# Designing a minibinder for an avidin family protein

The target is an avidin family protein, or possibly one domain of it.

Target sequence: MSIYVSTSSAHVVLERWSIREAGNGQRHFVGFSILDCDGRVSTPIRSFDPVARTGTTASGSTYQLVGRAGHDKDAEYVWSHAAKAWNIETWKDVTQDLVPDWRQGLAVDKPVQDD

Starting binder, 88 residues: VNSLYELIFLFKFDHISKKGEKYTVEVWRTSDGRYYVDFTDENGLIFNIEILKNPITGEYYLSDESFKRSNDPLIVEIFKAVVKRLKQ

Here is the predicted structure of the unmutated complex.
């Protein structure tokens, strides 16, 4: 079990994100952290709202997934490191299962249509 | 911030890379004229590139973000395969 002690920001905003499920059933957010300007992998997800695309994780951090799902090289590097550290031998991508509309980013508001 | 846009499915095809890896490629167009290309490997991983069309010349090109990955031969292969089909 990895529980991290948060020393500062508990809010993480990911783009080019995905959701991965380890063989033990735990799920993780993977993506590029806009605020940190680096790849990020979450501790196990505790809750996830697929409509709002928000979640909380074991570390107490909150996550907002923005834009469409994707693949980020920096996040992949972090994932490979984290999987080794956490002894995750098998995993699968569950993004499409959990967020069927993953191809669209969330709408905060629709643009007002000018006539 | 993310604006809502409509996605229009255009076409889908299988691509086999030079290394023999199989991808399912889907091409979608946004209502603002961009082309999203999603390709999924055999493990379920989703990869994306974005293709733009010059409205004056009609030439297709990778977005700046996607071009940064063009050192990967797979990105160039997918781009070419998609553009060929867009021109049909």
């Amino acid at each position: 079990m990895s529980i991290y002690v948060s020393t500062s920001s508990a809010h993480v905003v990911l783009e080019r994100w995905s959701i991965r499920e380890a063989g033990n059933g735990q799920r993780h957010f993977v993506g590029f952290s806009i605020l940190d300007c680096d790849g990020r992998v979450s501790t196990p997800i505790r809750s996830f709202d697929p409509v709002a695309r928000t979640g909380t994780t074991a570390s107490g951090s909150t996550y907002q997934l923005v834009g469409r799902a994707g693949h980020d090289k920096d996040a992949e590097y972090v994932w490979s490191h984290a999987a080794k550290a956490w002894n995750i031998e098998t995993w699968k991508d569950v993004t499409q299962d959990l967020v069927p509309d993953w191809r669209q980013g969330l709408a905060v508001d629709k643009p007002v249509q000018d006539d | 911030v993310n604006s809502l846009y409509e996605l229009i499915f255009l076409f889908k095809f299988d691509h086999i890379s030079k290394k023999g890896e199989k991808y399912t490629v889907e091409v979608w167009r946004t209502s603002d004229g961009r082309y999203y290309v999603d390709f999924t490997d055999e493990n379920g991983l989703i990869f994306n590139i974005e293709i733009l069309k010059n409205p004056i010349t009609g030439e297709y090109y990778l977005s700046d973000e996607s071009f940064k990955r063009s050192n990967d031969p797979l990105i160039v292969e997918i781009f070419k395969a998609v553009v060929k089909r867009l021109k049909q």

The site on the target combines strand residues (Arg20, Trp91 to Asp93), helical residues (Thr95, Gln96, Ala107) and loops (Arg68 to His71, Trp102 to Leu106, Lys110, Pro111).

All structures and binding effects here are computed, not measured, and may be mistaken. Mutations are always in the binder. Each variant is made from and compared with the parent, the best design so far. The first parent is the starting binder, which the prediction cannot place reliably on the target.

## The N-terminal region and neighboring strands

Q: What does Leu4→His do in the N-terminal loop?

A: It leaves the score about level. Neither version docks convincingly, so there are no contacts to compare, and the parent stays.

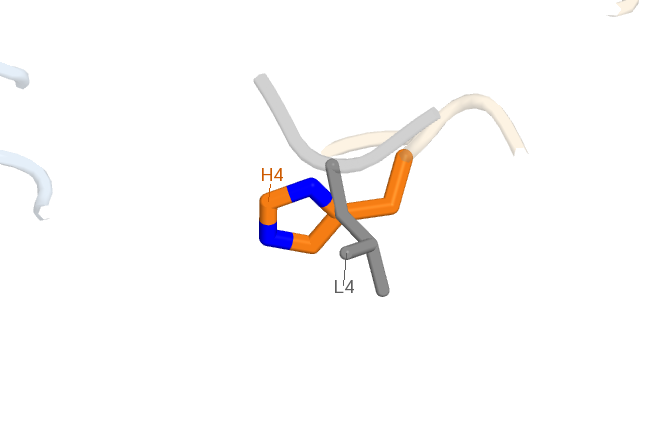
Leu4→His, with the old binder laid onto the new pose and no target residue close enough to draw; in close-ups, old side chains are gray, new ones orange and target residues blue. The close-ups each come from a single predicted structure, whose polar contacts are dashed; the text counts only contacts that most of the models share.

Q: How about Val1→Met and Asn2→Tyr, with Leu45→Val in strand 4?

A: This variant is far superior by the score and becomes the parent. A defined pose emerges: Met1 grazes target Pro111, Tyr2 lies against target Val66, Gly67, Asp109 and Lys110, and Val45 rests on target Trp91. Tyrosine offers a broad packing surface and valine suits a strand, but the three contributions cannot be separated.

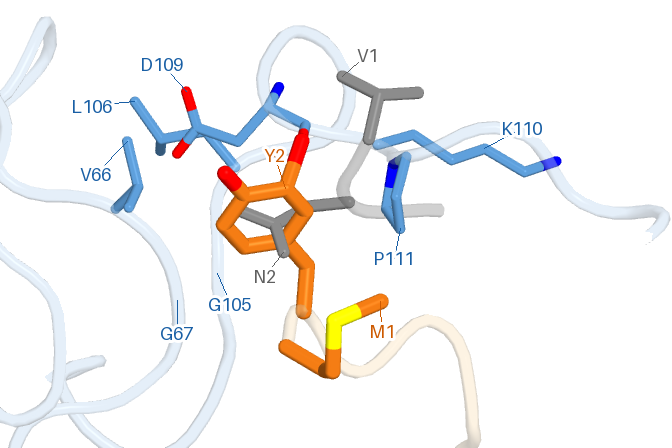
Asn2→Tyr and Val1→Met, with target residues including Val66, Gly67, Asp109, Lys110 and Pro111.

Q: What follows from Leu4→Ser with Leu7→Ala in strand 1?

A: The pair comes out behind in the prediction. Leu4 brushes target Ala107 and Leu7 packs against target Arg103 and Gln104, whereas neither smaller replacement keeps a lasting contact. Lost nonpolar surface is the likely cost.

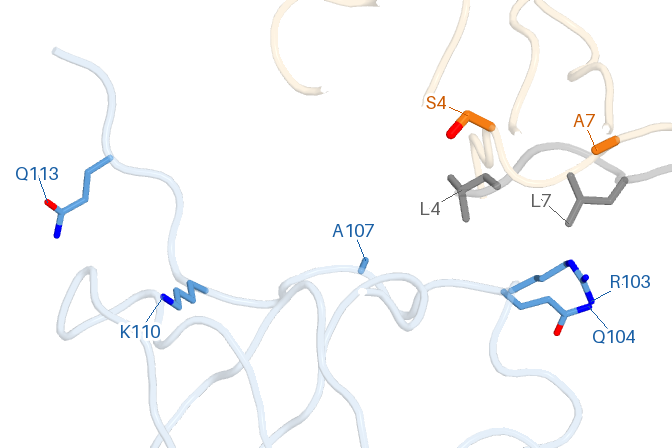
Leu4→Ser and Leu7→Ala, with target residues including Arg103, Gln104 and Ala107.

Q: And Met1→Leu with Asp38→Val in strand 3?

A: They are predicted to destabilize the complex greatly, leaving no reliable pose. In the parent, Met1 only skims target Pro111, while Asp38 forms salt bridges with target Arg68 and Arg103 and packs against target Trp102. Valine cannot pair with arginine, making position 38 the stronger suspect.

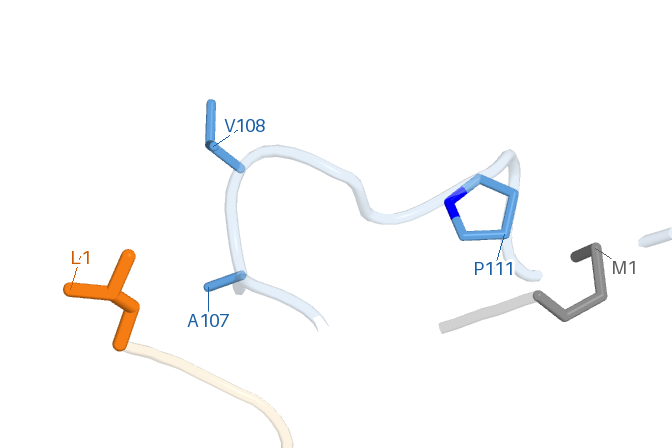
Met1→Leu laid onto the parent's pose, with target Ala107, Val108 and Pro111.

## The helices and the sheet

Q: What is the effect of Asp64→Arg in helix 1?

A: It outperforms the parent in silico and is carried forward. Neither side chain stays in contact with the target, but binder Asn48 gains a hydrogen bond to the backbone of target Ala69. The charge reversal presumably acts indirectly; the contacts do not show how.

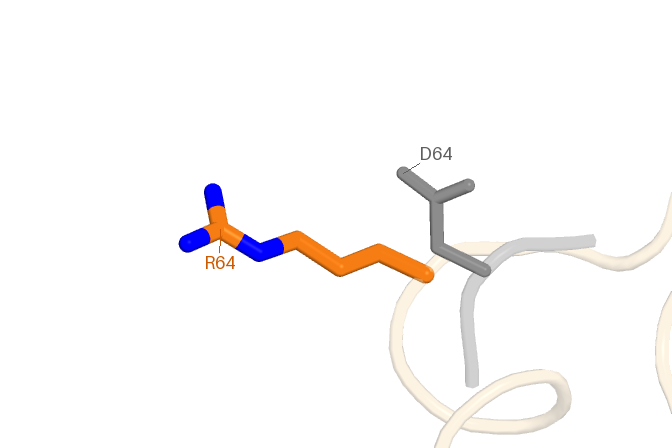
Asp64→Arg, with no target residue near enough to draw.

Q: How do Leu7→Arg, Glu26→Tyr and Gly44→Asn fare together?

A: They fall far behind in the prediction, and the pose becomes uncertain. In the parent, Leu7 packs against target Arg103 and Gln104, Glu26 in strand 2 forms a salt bridge with that arginine, and Gly44 in strand 4 grazes target Asp93 and Gln96. Removing an acid and adding a positive charge near an arginine may be repulsive.

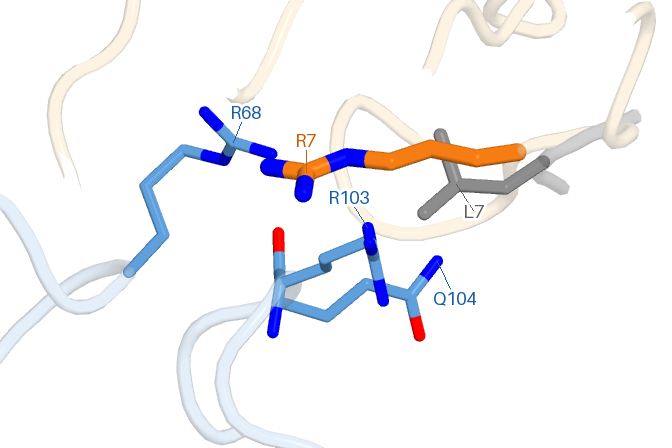
Leu7→Arg laid onto the parent's pose, with target Arg68, Arg103 and Gln104.

Q: What about Leu4→Arg with Asp38→Ala?

A: This is expected to hurt badly, and no dependable pose remains. Leu4, now packed against target Ala107, gives way to a charged residue, and alanine cannot reproduce the salt bridges from Asp38 to target Arg68 and Arg103. Either change could be responsible.

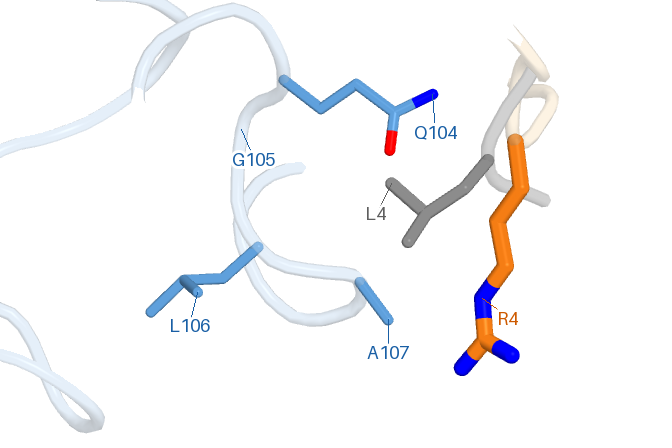
Leu4→Arg laid onto the parent's pose, with target Gln104, Gly105, Leu106 and Ala107.

Q: Where do Met1→Val, Val45→Phe and Asn48→Asp lead?

A: The variant is far inferior by the score and cannot be placed with confidence. The parent's Met1 brushes target Ala107, Val45 sits on target Trp91, and Asn48 hydrogen-bonds to the backbone of target Ala69. Phenylalanine may be too bulky, and aspartate lacks asparagine's hydrogen-bond donor.

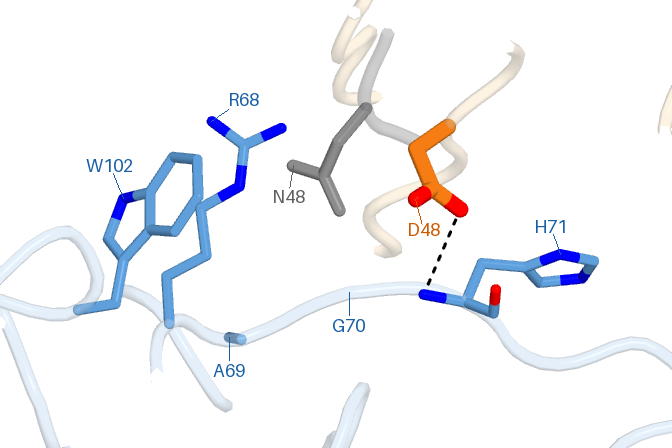
Asn48→Asp, with target Arg68, Ala69, Gly70, His71 and Trp102.

Q: What happens with Thr40→Ile in strand 3 and Phe79→Tyr in helix 2?

A: The pair is predicted to stabilize the complex and becomes the parent. Where Thr40 only grazes target Gln96, the larger, nonpolar Ile40 packs against it. Neither residue at 79 keeps a target contact, and binder Asp38 loses its salt bridge to target Arg103. Better packing is a plausible cause, though Ile40 is not tested alone.

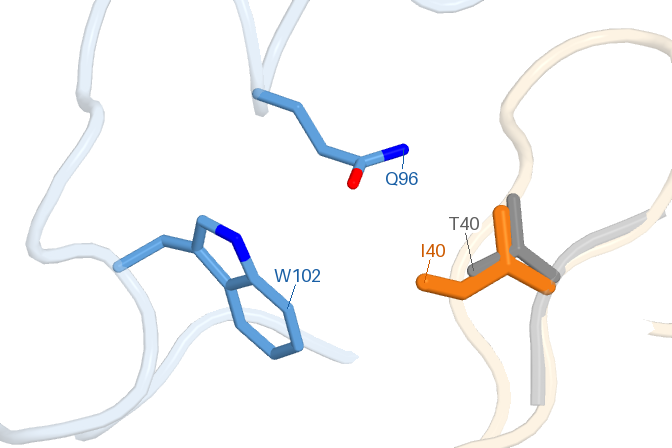
Thr40→Ile, with target Gln96 and Trp102.

## The strands and the N-terminal loop

Q: How does strand 4 respond to Val45→Phe, Phe47→Ile and Asn48→Asp?

A: The variant underperforms severely in silico, without a trustworthy pose. It alters the residues that meet target Trp91, His71 and Ala69, respectively, including the Phe47 ring that packs against the histidine. Phe45 and Asp48 have now appeared together in two unfavorable variants, which casts suspicion on the pair without singling out either.

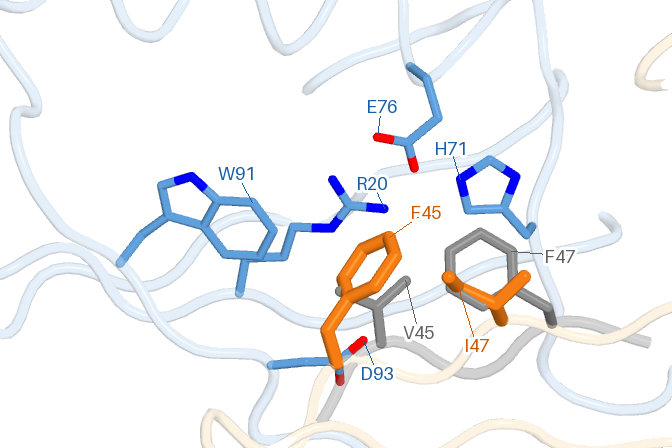
Val45→Phe and Phe47→Ile, with target residues including Arg20, His71 and Trp91.

Q: What comes of Tyr2→Val, Glu26→Asp and Ile46→Leu?

A: They are expected to hurt greatly, and the docking becomes unreliable. In this parent, Tyr2 just reaches target Lys110 and Pro111, Glu26 pairs with target Arg103, and Ile46 nestles against target Thr95, Gln96 and Trp102. Aspartate keeps the charge and leucine the size, so reach and branching may matter, although losing the tyrosine could also contribute.

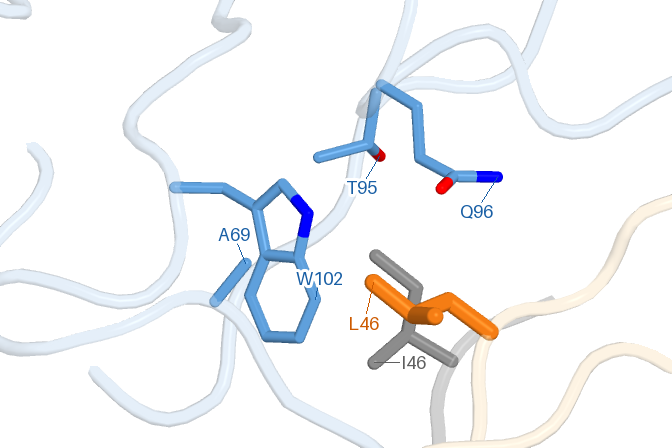
Ile46→Leu, with target Ala69, Thr95, Gln96 and Trp102.

Q: What does Leu7→Phe do alone?

A: It comes out far behind in the prediction. Leucine packs against target Arg103 and Gln104, but phenylalanine only skims target Arg68 and Arg103. Binder Asn43 loses its backbone hydrogen bond to target Trp91 and its packing on target Lys92, and binder Asn48 releases target Ala69, though Asp38 regains its bridge to target Arg103. The rigid ring seems to fit poorly and shift the wider interface.

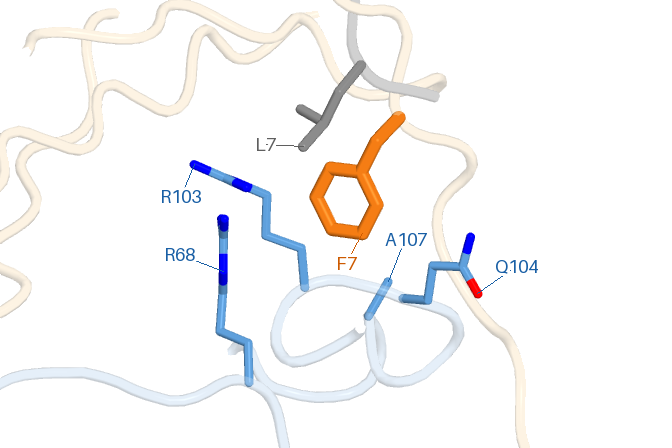
Leu7→Phe, with target Arg68, Arg103, Gln104 and Ala107.

Q: And Asp38→Glu and Phe47→Ile, with Ser66→Phe in helix 1?

A: By the score, this variant is far inferior, with no credible pose. Glutamate keeps the charge of Asp38 but may be too long for its place by target Arg68 and Trp102. Isoleucine removes the ring against target His71, while Ser66 has no lasting target contact to lose. The cause remains unresolved.

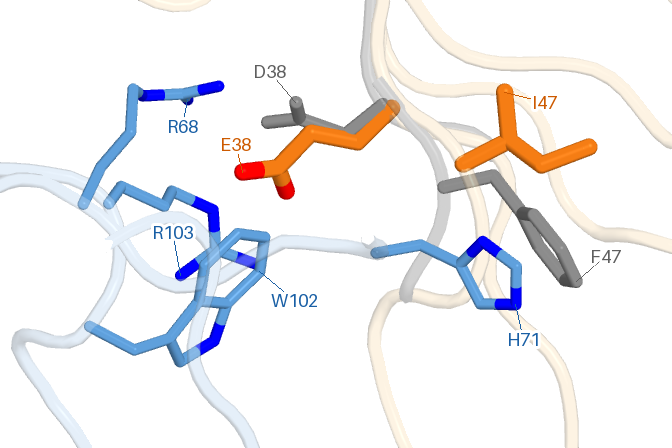
Asp38→Glu and Phe47→Ile laid onto the parent's pose, with target Arg68, His71, Trp102 and Arg103.

Q: What is the result of Tyr36→Asn in strand 3 with Ile46→Asn?

A: A large destabilization is predicted. Tyr36 packs against target Arg68, which Asn36 hardly reaches, and Asn46 keeps target Trp102 but loses Thr95 and Gln96. Binder Asn43 and Asn48 lose the same contacts as with Phe7, while Asp38 again bridges to target Arg103. Small polar side chains apparently cannot supply the packing needed here.

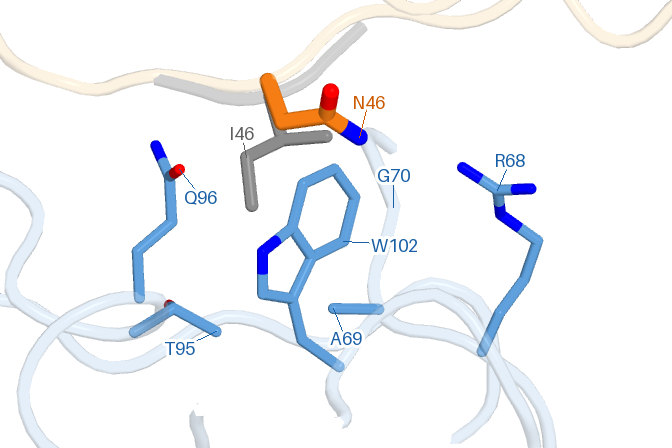
Ile46→Asn, with target residues including Thr95, Gln96 and Trp102.

Q: How does Asp38→Gly fare by itself?

A: It underperforms heavily in silico. Glycine gives up both the salt bridge to target Arg68 and the packing against target Trp102, and binder Asn43 leaves target Lys92. New contacts do not compensate: Ile40 reaches target Trp102, Val45 meets target His71, and Ile46 makes a backbone hydrogen bond with that histidine. This isolates the value of Asp38, though glycine may also loosen the strand.

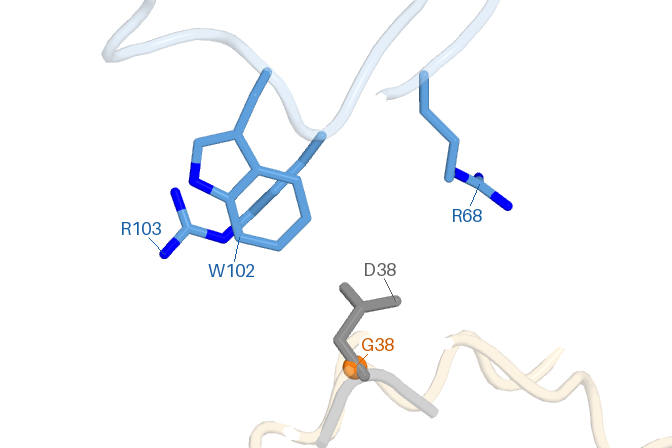
Asp38→Gly, with target Arg68, Trp102 and Arg103.

Q: What about Met1→Val alone?

A: Restoring the original valine is expected to hurt. Met1 has no persistent target contact in this parent, whereas Val1 packs against target Val108 and Asp38 recovers its bridge to target Arg103. These gains do not explain the poorer result.

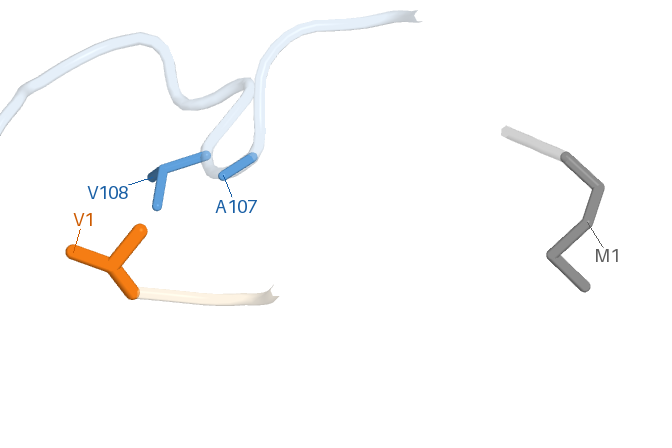
Met1→Val, with the old binder laid onto the new pose, beside target Ala107 and Val108.

## Strands 3 and 4 and nearby loops

Q: What follows from Glu6→Val, Asp38→Leu and Ile46→Ala?

A: The variant finishes far behind in the prediction and has no settled pose. Glu6, in the N-terminal loop, only brushes target Gln104. The likelier costs are losing the acid that faces target Arg68 and shrinking the side chain that covers target Thr95, Gln96 and Trp102.

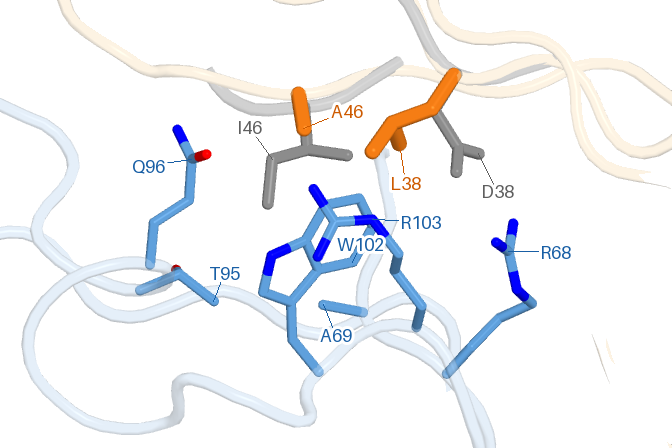
Ile46→Ala and Asp38→Leu laid onto the parent's pose, with target residues including Arg68, Thr95, Gln96 and Trp102.

Q: How do Asp38→Asn, Phe47→Gln and Asn48→Gly compare?

A: They are predicted to destabilize the complex sharply, leaving its arrangement unclear. Asn38 keeps aspartate's shape without the charge for target Arg68, Gln47 has no ring for target His71, and Gly48 has no side chain to bond with target Ala69. Any or all could contribute.

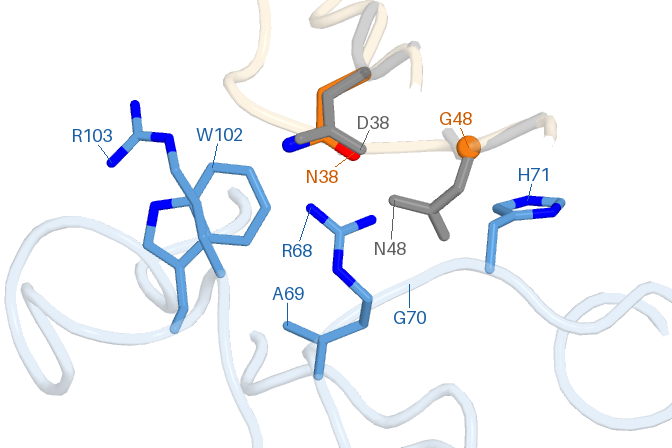
Asp38→Asn and Asn48→Gly laid onto the parent's pose, with target residues including Arg68, Ala69 and Trp102.

Q: What does Glu42→Ser do in the loop between these strands?

A: It is inferior by the score. Neither residue holds a target contact, but binder Asn48 loses its hydrogen bond to target Ala69 while Asp38 regains its bridge to target Arg103. An indirect shift in the pose may be responsible.

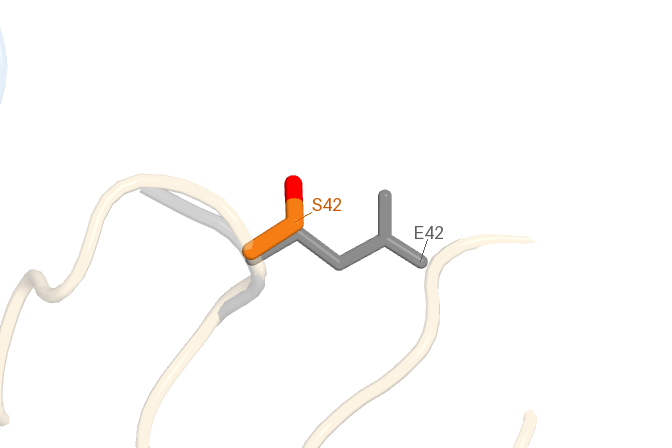
Glu42→Ser, with no target residue near enough to draw.

## The whole interface

The best design carries Val1→Met, Asn2→Tyr, Thr40→Ile, Leu45→Val, Asp64→Arg and Phe79→Tyr. It is far superior to the start by the score, and its interface is predicted with confidence.

Final sequence: MYSLYELIFLFKFDHISKKGEKYTVEVWRTSDGRYYVDFIDENGVIFNIEILKNPITGEYYLSRESFKRSNDPLIVEIYKAVVKRLKQ

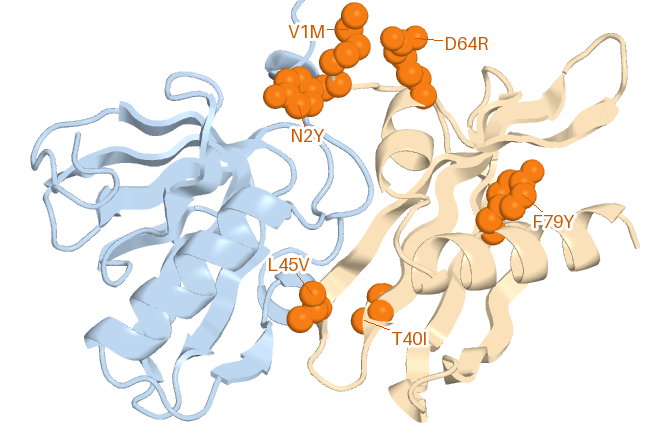
The final complex, with the target pale blue, the binder pale orange and side chains that differ from the start as orange spheres.

The predictions favor a binder that meets the target's arginines with both acids and packing surface. Asp38 pairs with target Arg68 and lies against target Trp102, with Tyr36 also covering that arginine. Glu26 pairs with target Arg103, against which Leu7 and Trp28 pack. Asp38 and Leu7 have the firmest support, since each is tested alone.

Other preferences rest mostly on combined mutations and modelled contacts. They favor branched nonpolar residues: Ile40 at target Gln96, Ile46 at target Thr95, Gln96 and Trp102, Val45 at target Trp91, and Leu4 along target Gly105 to Ala107. Aromatic Phe47 suits target His71. Hydrogen bonds join Asn48 to the backbone of target Ala69, Asn43 to those of target Trp91 and Asp93, and the backbone of Tyr5 to target Gln104. Met1, Glu42 and Arg64 are favored over the alternatives tried, despite lacking steady contacts.

The predictions argue against replacing Asp38, putting a ring at position 7, or shrinking the main packing residues. They also warn against chasing added contacts: the bridge from Asp38 to target Arg103 repeatedly returns in variants that come out behind.